Reshaping a minibinder for a Microbacteriaceae RES domain-containing protein

The binder covers a largely helical surface of the target, a RES domain-containing protein from Microbacteriaceae, where nonpolar side chains lie among acidic residues and neighbouring loops. All structures and outcomes here are computed, with effects inferred by comparing predicted interfaces rather than measured.

Target sequence: MPDPILEPVIATCSPELWRVGRSSDPMRFSSIQAEDAASPRNGNRFDVPGGEVLYAATSAEGAFAETISRFRPTAASLLLTNEPGEHFMTPGSIPAEWRTRRRLVRFSVNEPLPFLDVDKPATHTFLTAQMAPILDALEIANLDNATLRGTNRLLTRAVAEWAYTAQDDDGNFFYGGLRYESRLGPHECWAIFSGATIELNEELSIGKTDTSLLTTAREFGLVIH

Starting minibinder, 63 residues: MRERSRDEAFKGPSVLAHLQYLAERKRESGITIEEAEEEYRREFERISGNPEAIARFNRSVLR

Predicted structure:
């Protein structure tokens, strides 16, 4: 009888990747300071302190969803907008400045390493075994999608760092990054680790009438300026 | 030519080392996670300006 299989789910990186990035350097990898490792406000969910991570989606809609969702009004702001006697309602807005300072890019990763799919039960089981003392210290009994999609950035960044540094006996990295589903909709997303060979295929200005932007903005109830 | 690694030693703060430290201190010494966090913060403050000391700390914890 062979040993029980305790293997994570691996994904092949999408051959076409989309990102909304700053116009000065739309392919800039994200990094965070160590002081921010636990912060839900600073940095991105799968950042690795001391490392570099690039975020992308399989579709332009996914890329927009991940970057414009912050313009959605909060419950508090809606209460101020909806004061008694006010008949004009202002939904959240995407400023023109946001659009003009950013680009929509389409790119690919040449010969990508396998990506760890962090949304799959087999990967949760695998990571639980690999990181058991850490999960116990965080008082996390079970690793699941609610936990990994939540706001505990120490956990999500510990998972990212584990994958970022994982190497075989010869020092070759196992993973090219993480595959995950957006918390904001059914969008496939990729956290791409430093060292990837990237081919930039297209860099576009973001117009008010971009179909993918319009679609995503409508889903979030946002006005495009 | 030479294949690029993701920096051969992690010479900055490490989330894994931080959390592993907390886990080991709780398990071995019976202190609370809060007490272990305070210990970690003091230890890391002492070495935070020294990349080699940070790398040694990370390696010793993650061993």

At the start, Val15, Leu16 and Leu19 in the binder's second helix cover a target patch that includes Ile134, Leu138, Leu154, Ala158 and Trp162. Target Glu161 forms hydrogen bonds with the beginning of that helix, while binder Arg6 reaches from the first helix to target Tyr164, Phe173 and Phe193. Each candidate is made from, and compared with, the best design so far, called the template.

What does L16F do in the binder's second helix? The modelled interaction gets weaker. Phenylalanine keeps leucine's contacts with target Ala158, Glu161 and Trp162 and adds Met131 and Ile134. The contacts alone do not explain the decline, though the rigid ring may fit less comfortably.

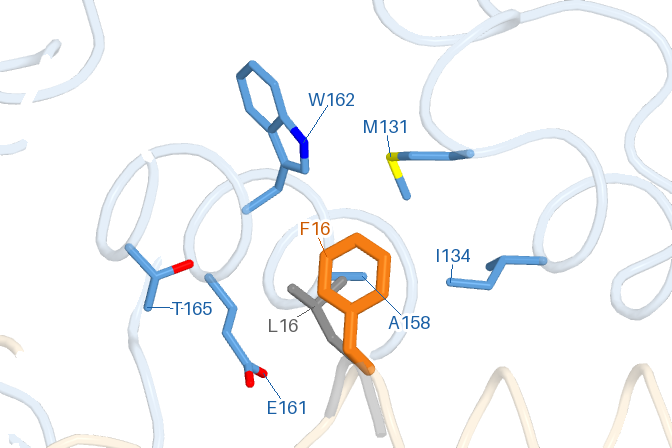
L16F beside target Ile134, Ala158 and Trp162, with the old side chain gray, the new one orange and target residues blue. Here and below, any dashes link polar atoms that lie close in one sampled model; the text counts only contacts that most of the models share.

How does L19R fare, a turn further along? The modelled interface deteriorates sharply. Leucine rests against target Ile134 and Leu138, whereas the arginine candidate cannot be placed reliably. Burying a charge among these nonpolar residues is probably costly.

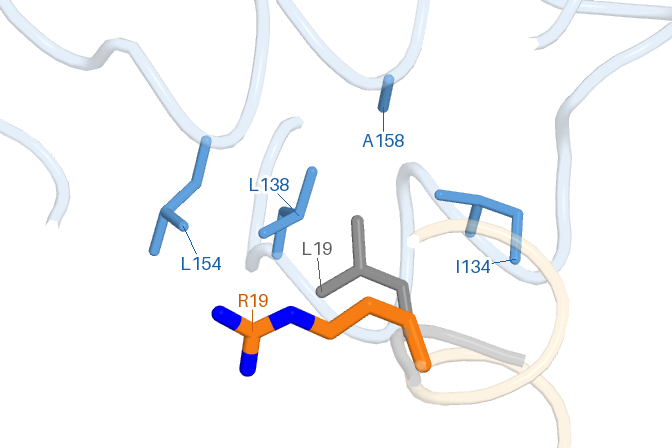
L19R with target Ile134, Leu138, Leu154 and Ala158.

What about P13I, in the loop before the second helix? It underperforms in silico. Both side chains touch target Ala34, and binder Glu3 gains a contact with target Phe173, so the contacts offer no clear cause. Proline may help hold the loop in shape.

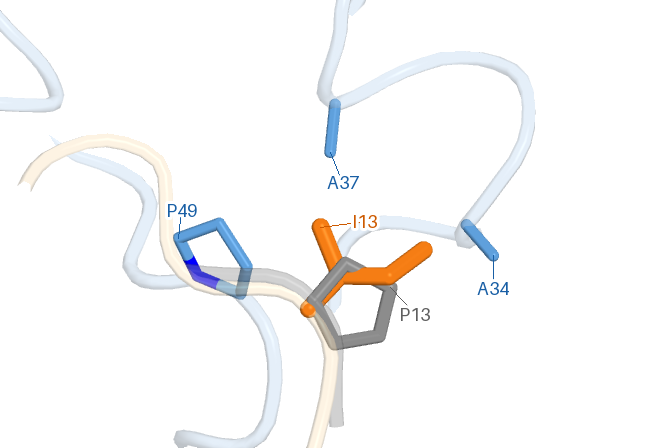
P13I near target Ala34, Ala37 and Pro49.

What follows from L19Q? This swap is predicted to diminish binding greatly. Leucine's packing against target Ile134 and Leu138 gives way to an uncertain binding arrangement. Glutamine is neutral, so the difficulty at this position seems to extend beyond charge to the loss of nonpolar packing.

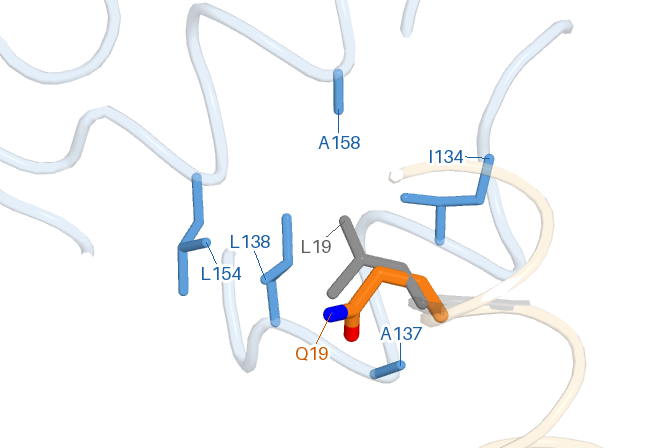
L19Q with target Ile134, Ala137, Leu138 and Leu154.

How does S14K, just ahead of the second helix, affect the complex? The modelled interaction gets much weaker. Serine donates a hydrogen bond to target Glu161, and with lysine no dependable pose emerges. An opposite charge on a long, flexible chain apparently cannot replace a short, well-positioned hydroxyl.

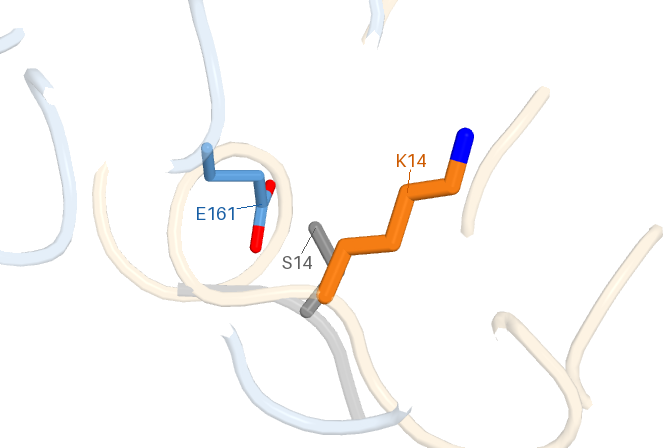
S14K beside target Glu161.

What happens with V15P, at the start of the second helix? It is predicted to boost binding greatly and becomes the template. Proline retains valine's contacts with target Pro49, Leu154 and Ala158 and adds Arg157, though its backbone can no longer donate a hydrogen bond to Glu161. Binder His18 and Leu19 gain contacts with target Leu154 and Leu155, respectively, and binder Lys26 bonds to the backbone of target Ala137. Proline often suits the first turn of a helix and may steady this one.

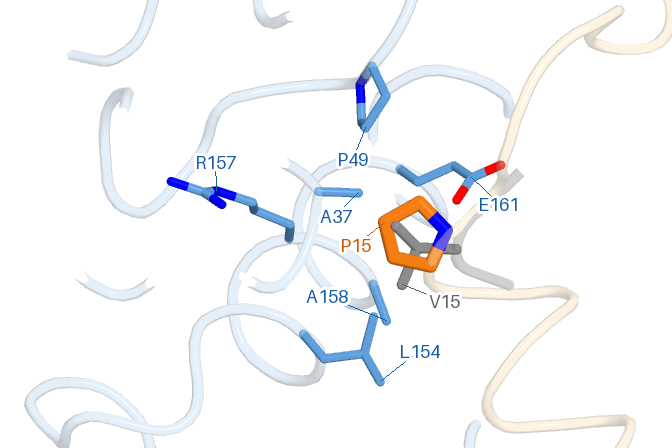
V15P among target Pro49, Leu154, Arg157 and Ala158.

And P15S at the same position? The modelled interface deteriorates. Serine restores the backbone hydrogen bond to target Glu161 but gives up Pro49 and Leu154, while binder Phe10 leaves target Pro49 and Gly50. Proline's shape and rigidity seem to matter more than that bond.

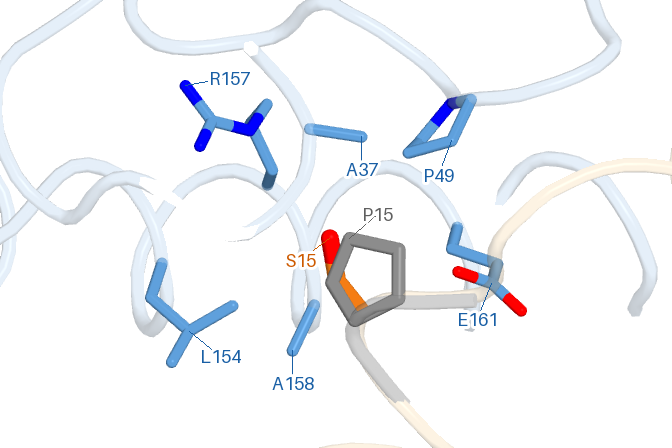
P15S with target Pro49, Leu154, Arg157 and Glu161.

What comes of L19G, which removes a side chain from the second helix? The candidate underperforms by a wide margin in silico. The template's leucine meets target Ile134, Leu138, Leu154 and Leu155, whereas glycine only grazes Ile134 and Leu154. Together with the arginine and glutamine results, this suggests a need for nonpolar bulk.

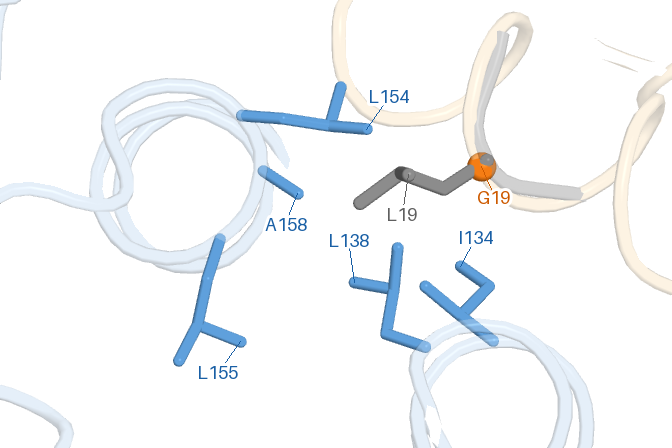
L19G facing target Ile134, Leu138, Leu154 and Leu155.

How does R6Q play out in the first helix? Predicted binding is about the same, and the template stays. Arginine bonds to the backbone of target Tyr164 and Tyr175 and lies against Tyr164, Phe173 and Phe193, while glutamine merely brushes Gln167. The contacts do not explain why losing so much costs so little.

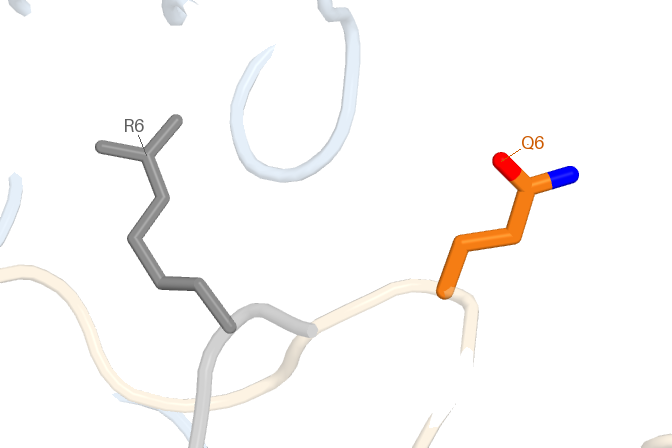
R6Q, with the old binder laid onto the new pose and no target residue close enough to draw.

What is the effect of L16G in the second helix? The modelled interaction gets far weaker. The backbone hydrogen bond to target Glu161 survives, but packing against Ala158, Glu161 and Trp162 disappears and the binder shifts. Leucine probably anchors the helix, which glycine may also loosen.

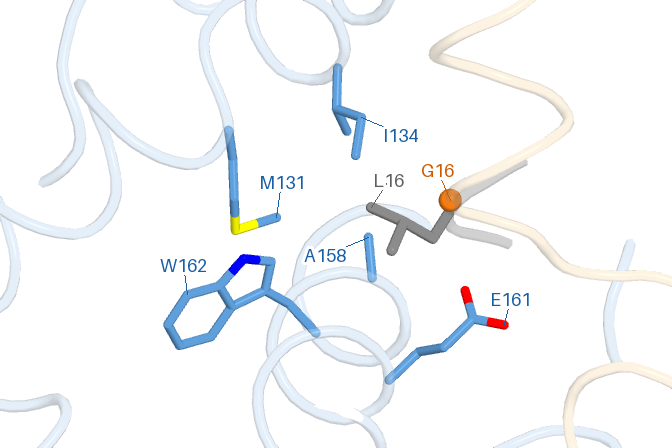
L16G with target Ala158, Glu161 and Trp162.

Where does R2M, near the binder's amino terminus, lead? The modelled interaction is essentially unchanged, so the swap is not kept. Arginine only skims target Glu52 in this template, and methionine finds no lasting partner, consistent with a peripheral position.

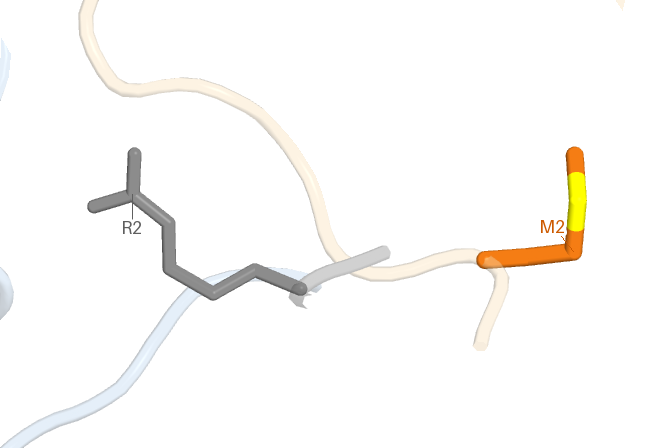
R2M, with the old binder overlaid on the new pose and no target residue near enough to show.

How does H18K do in the second helix? It is predicted to diminish binding. Lysine touches target Leu154 just as histidine does, but Ile33 in the binder's third helix loses target Ala137. The compact ring may suit this nonpolar neighbour better than a flexible, charged chain.

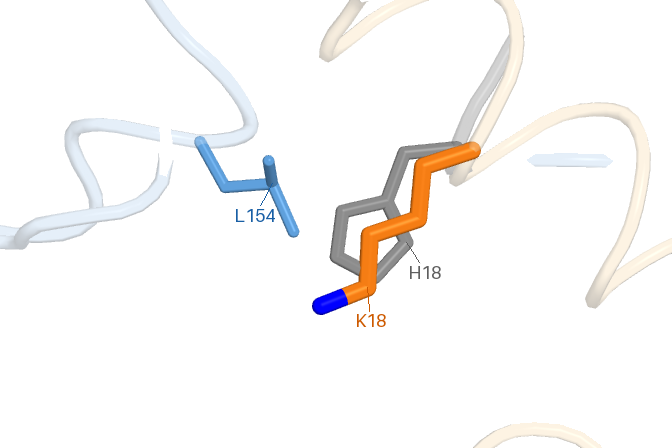
H18K beside target Leu154.

What does L16Q bring? The modelled interface deteriorates severely. Where leucine nestles against target Ala158, Glu161 and Trp162, glutamine hardly reaches Glu161 and Thr165. The backbone hydrogen bond is lost and the binder moves. With larger, smaller and polar replacements all falling short, this site appears to select for both leucine's shape and its nonpolar character.

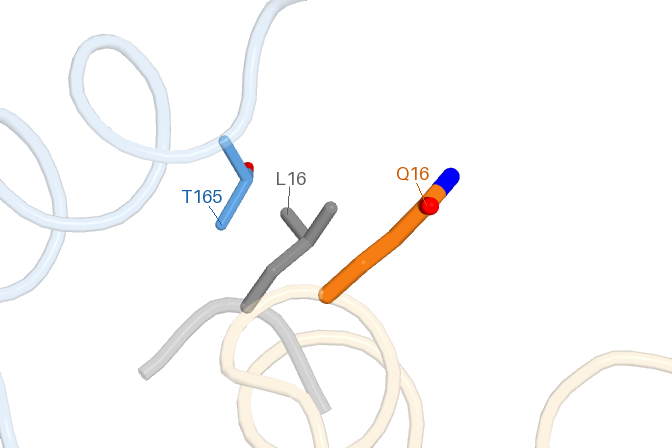
L16Q near target Thr165, with the old binder laid onto the new pose.

What happens with A23G, further along the second helix? The modelled interface improves, and this candidate becomes the template. Alanine sits against target Pro133, while glycine only lightly touches Pro133 and Ala137. The binder shifts: its Ala9 gains a backbone hydrogen bond with target Gly50 and a contact with Tyr164, and its Leu16 reaches target Ile134, although binder Phe10 and Pro15 lose some packing. Removing the methyl group may let the helices settle differently.

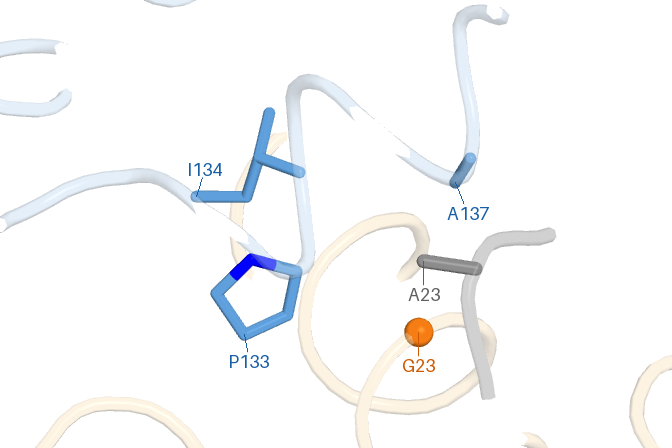
A23G with target Pro133, Ile134 and Ala137.

How does F10Q in the first helix compare? It performs about level in silico and is not carried forward. Phenylalanine touches target Thr165, whereas glutamine has no stable contact. The ring may contribute little here, or a regained contact between binder Ile33 and target Ala137 may compensate.

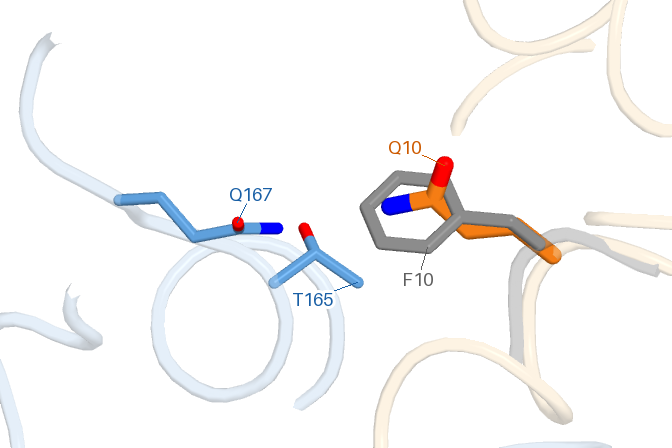
F10Q near target Thr165 and Gln167.

What about A9I, next door in the first helix? It outperforms the template in silico and is kept. Alanine's backbone hydrogen bond with target Gly50 gives way to isoleucine's packing against Gly50, Glu161, Tyr164 and Thr165, and binder Asp7 gains a hydrogen bond to target Gln167. The larger side chain plausibly fills space between the target's loop and helix.

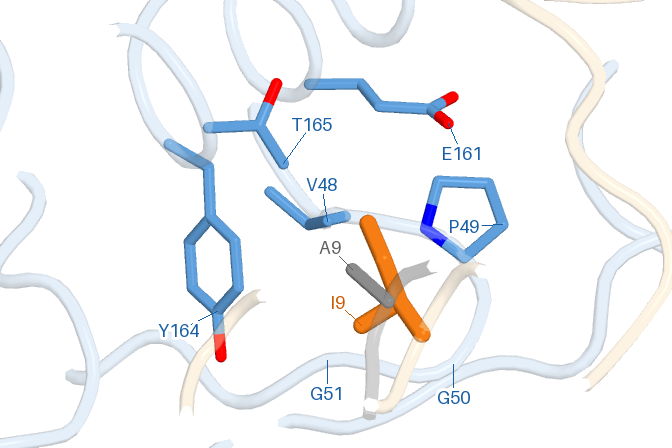
A9I among target Gly50, Glu161, Tyr164 and Thr165.

The best design overall carries A9I+V15P+A23G. Its interface is confidently modelled, and its predicted binding is far stronger than that of the starting design.

Final sequence: MRERSRDEIFKGPSPLAHLQYLGERKRESGITIEEAEEEYRREFERISGNPEAIARFNRSVLR

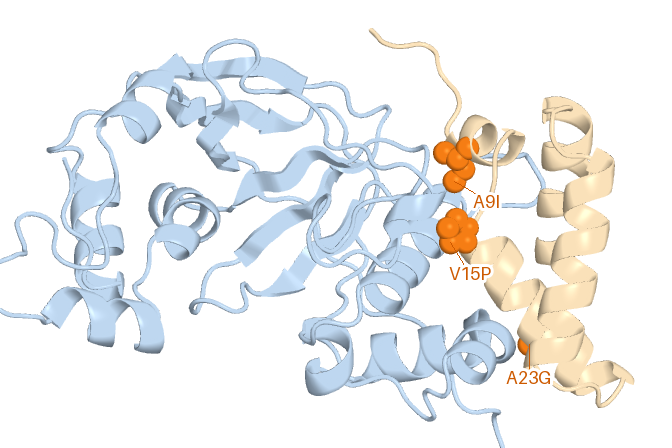
The final complex, with the target pale blue, the binder pale orange and the side chains that differ from the start as orange spheres.

The predictions favor a binder built around Leu16 and Leu19, whose nonpolar side chains cover target Ile134, Leu138, Leu154, Ala158 and Trp162. Leading into that helix, they favor Pro13, a Ser14 that hydrogen bonds to target Glu161, and a rigid Pro15. They also prefer branched nonpolar bulk at binder position 9, histidine over lysine at 18, and glycine at 23, opposite target Pro133. Binder positions 2, 6 and 10 tolerate the swaps tried, despite the extensive contacts of Arg6. The changes to avoid most are polar residues or glycine at 16 and 19 and lysine at 14, with a smaller predicted penalty for phenylalanine at 16.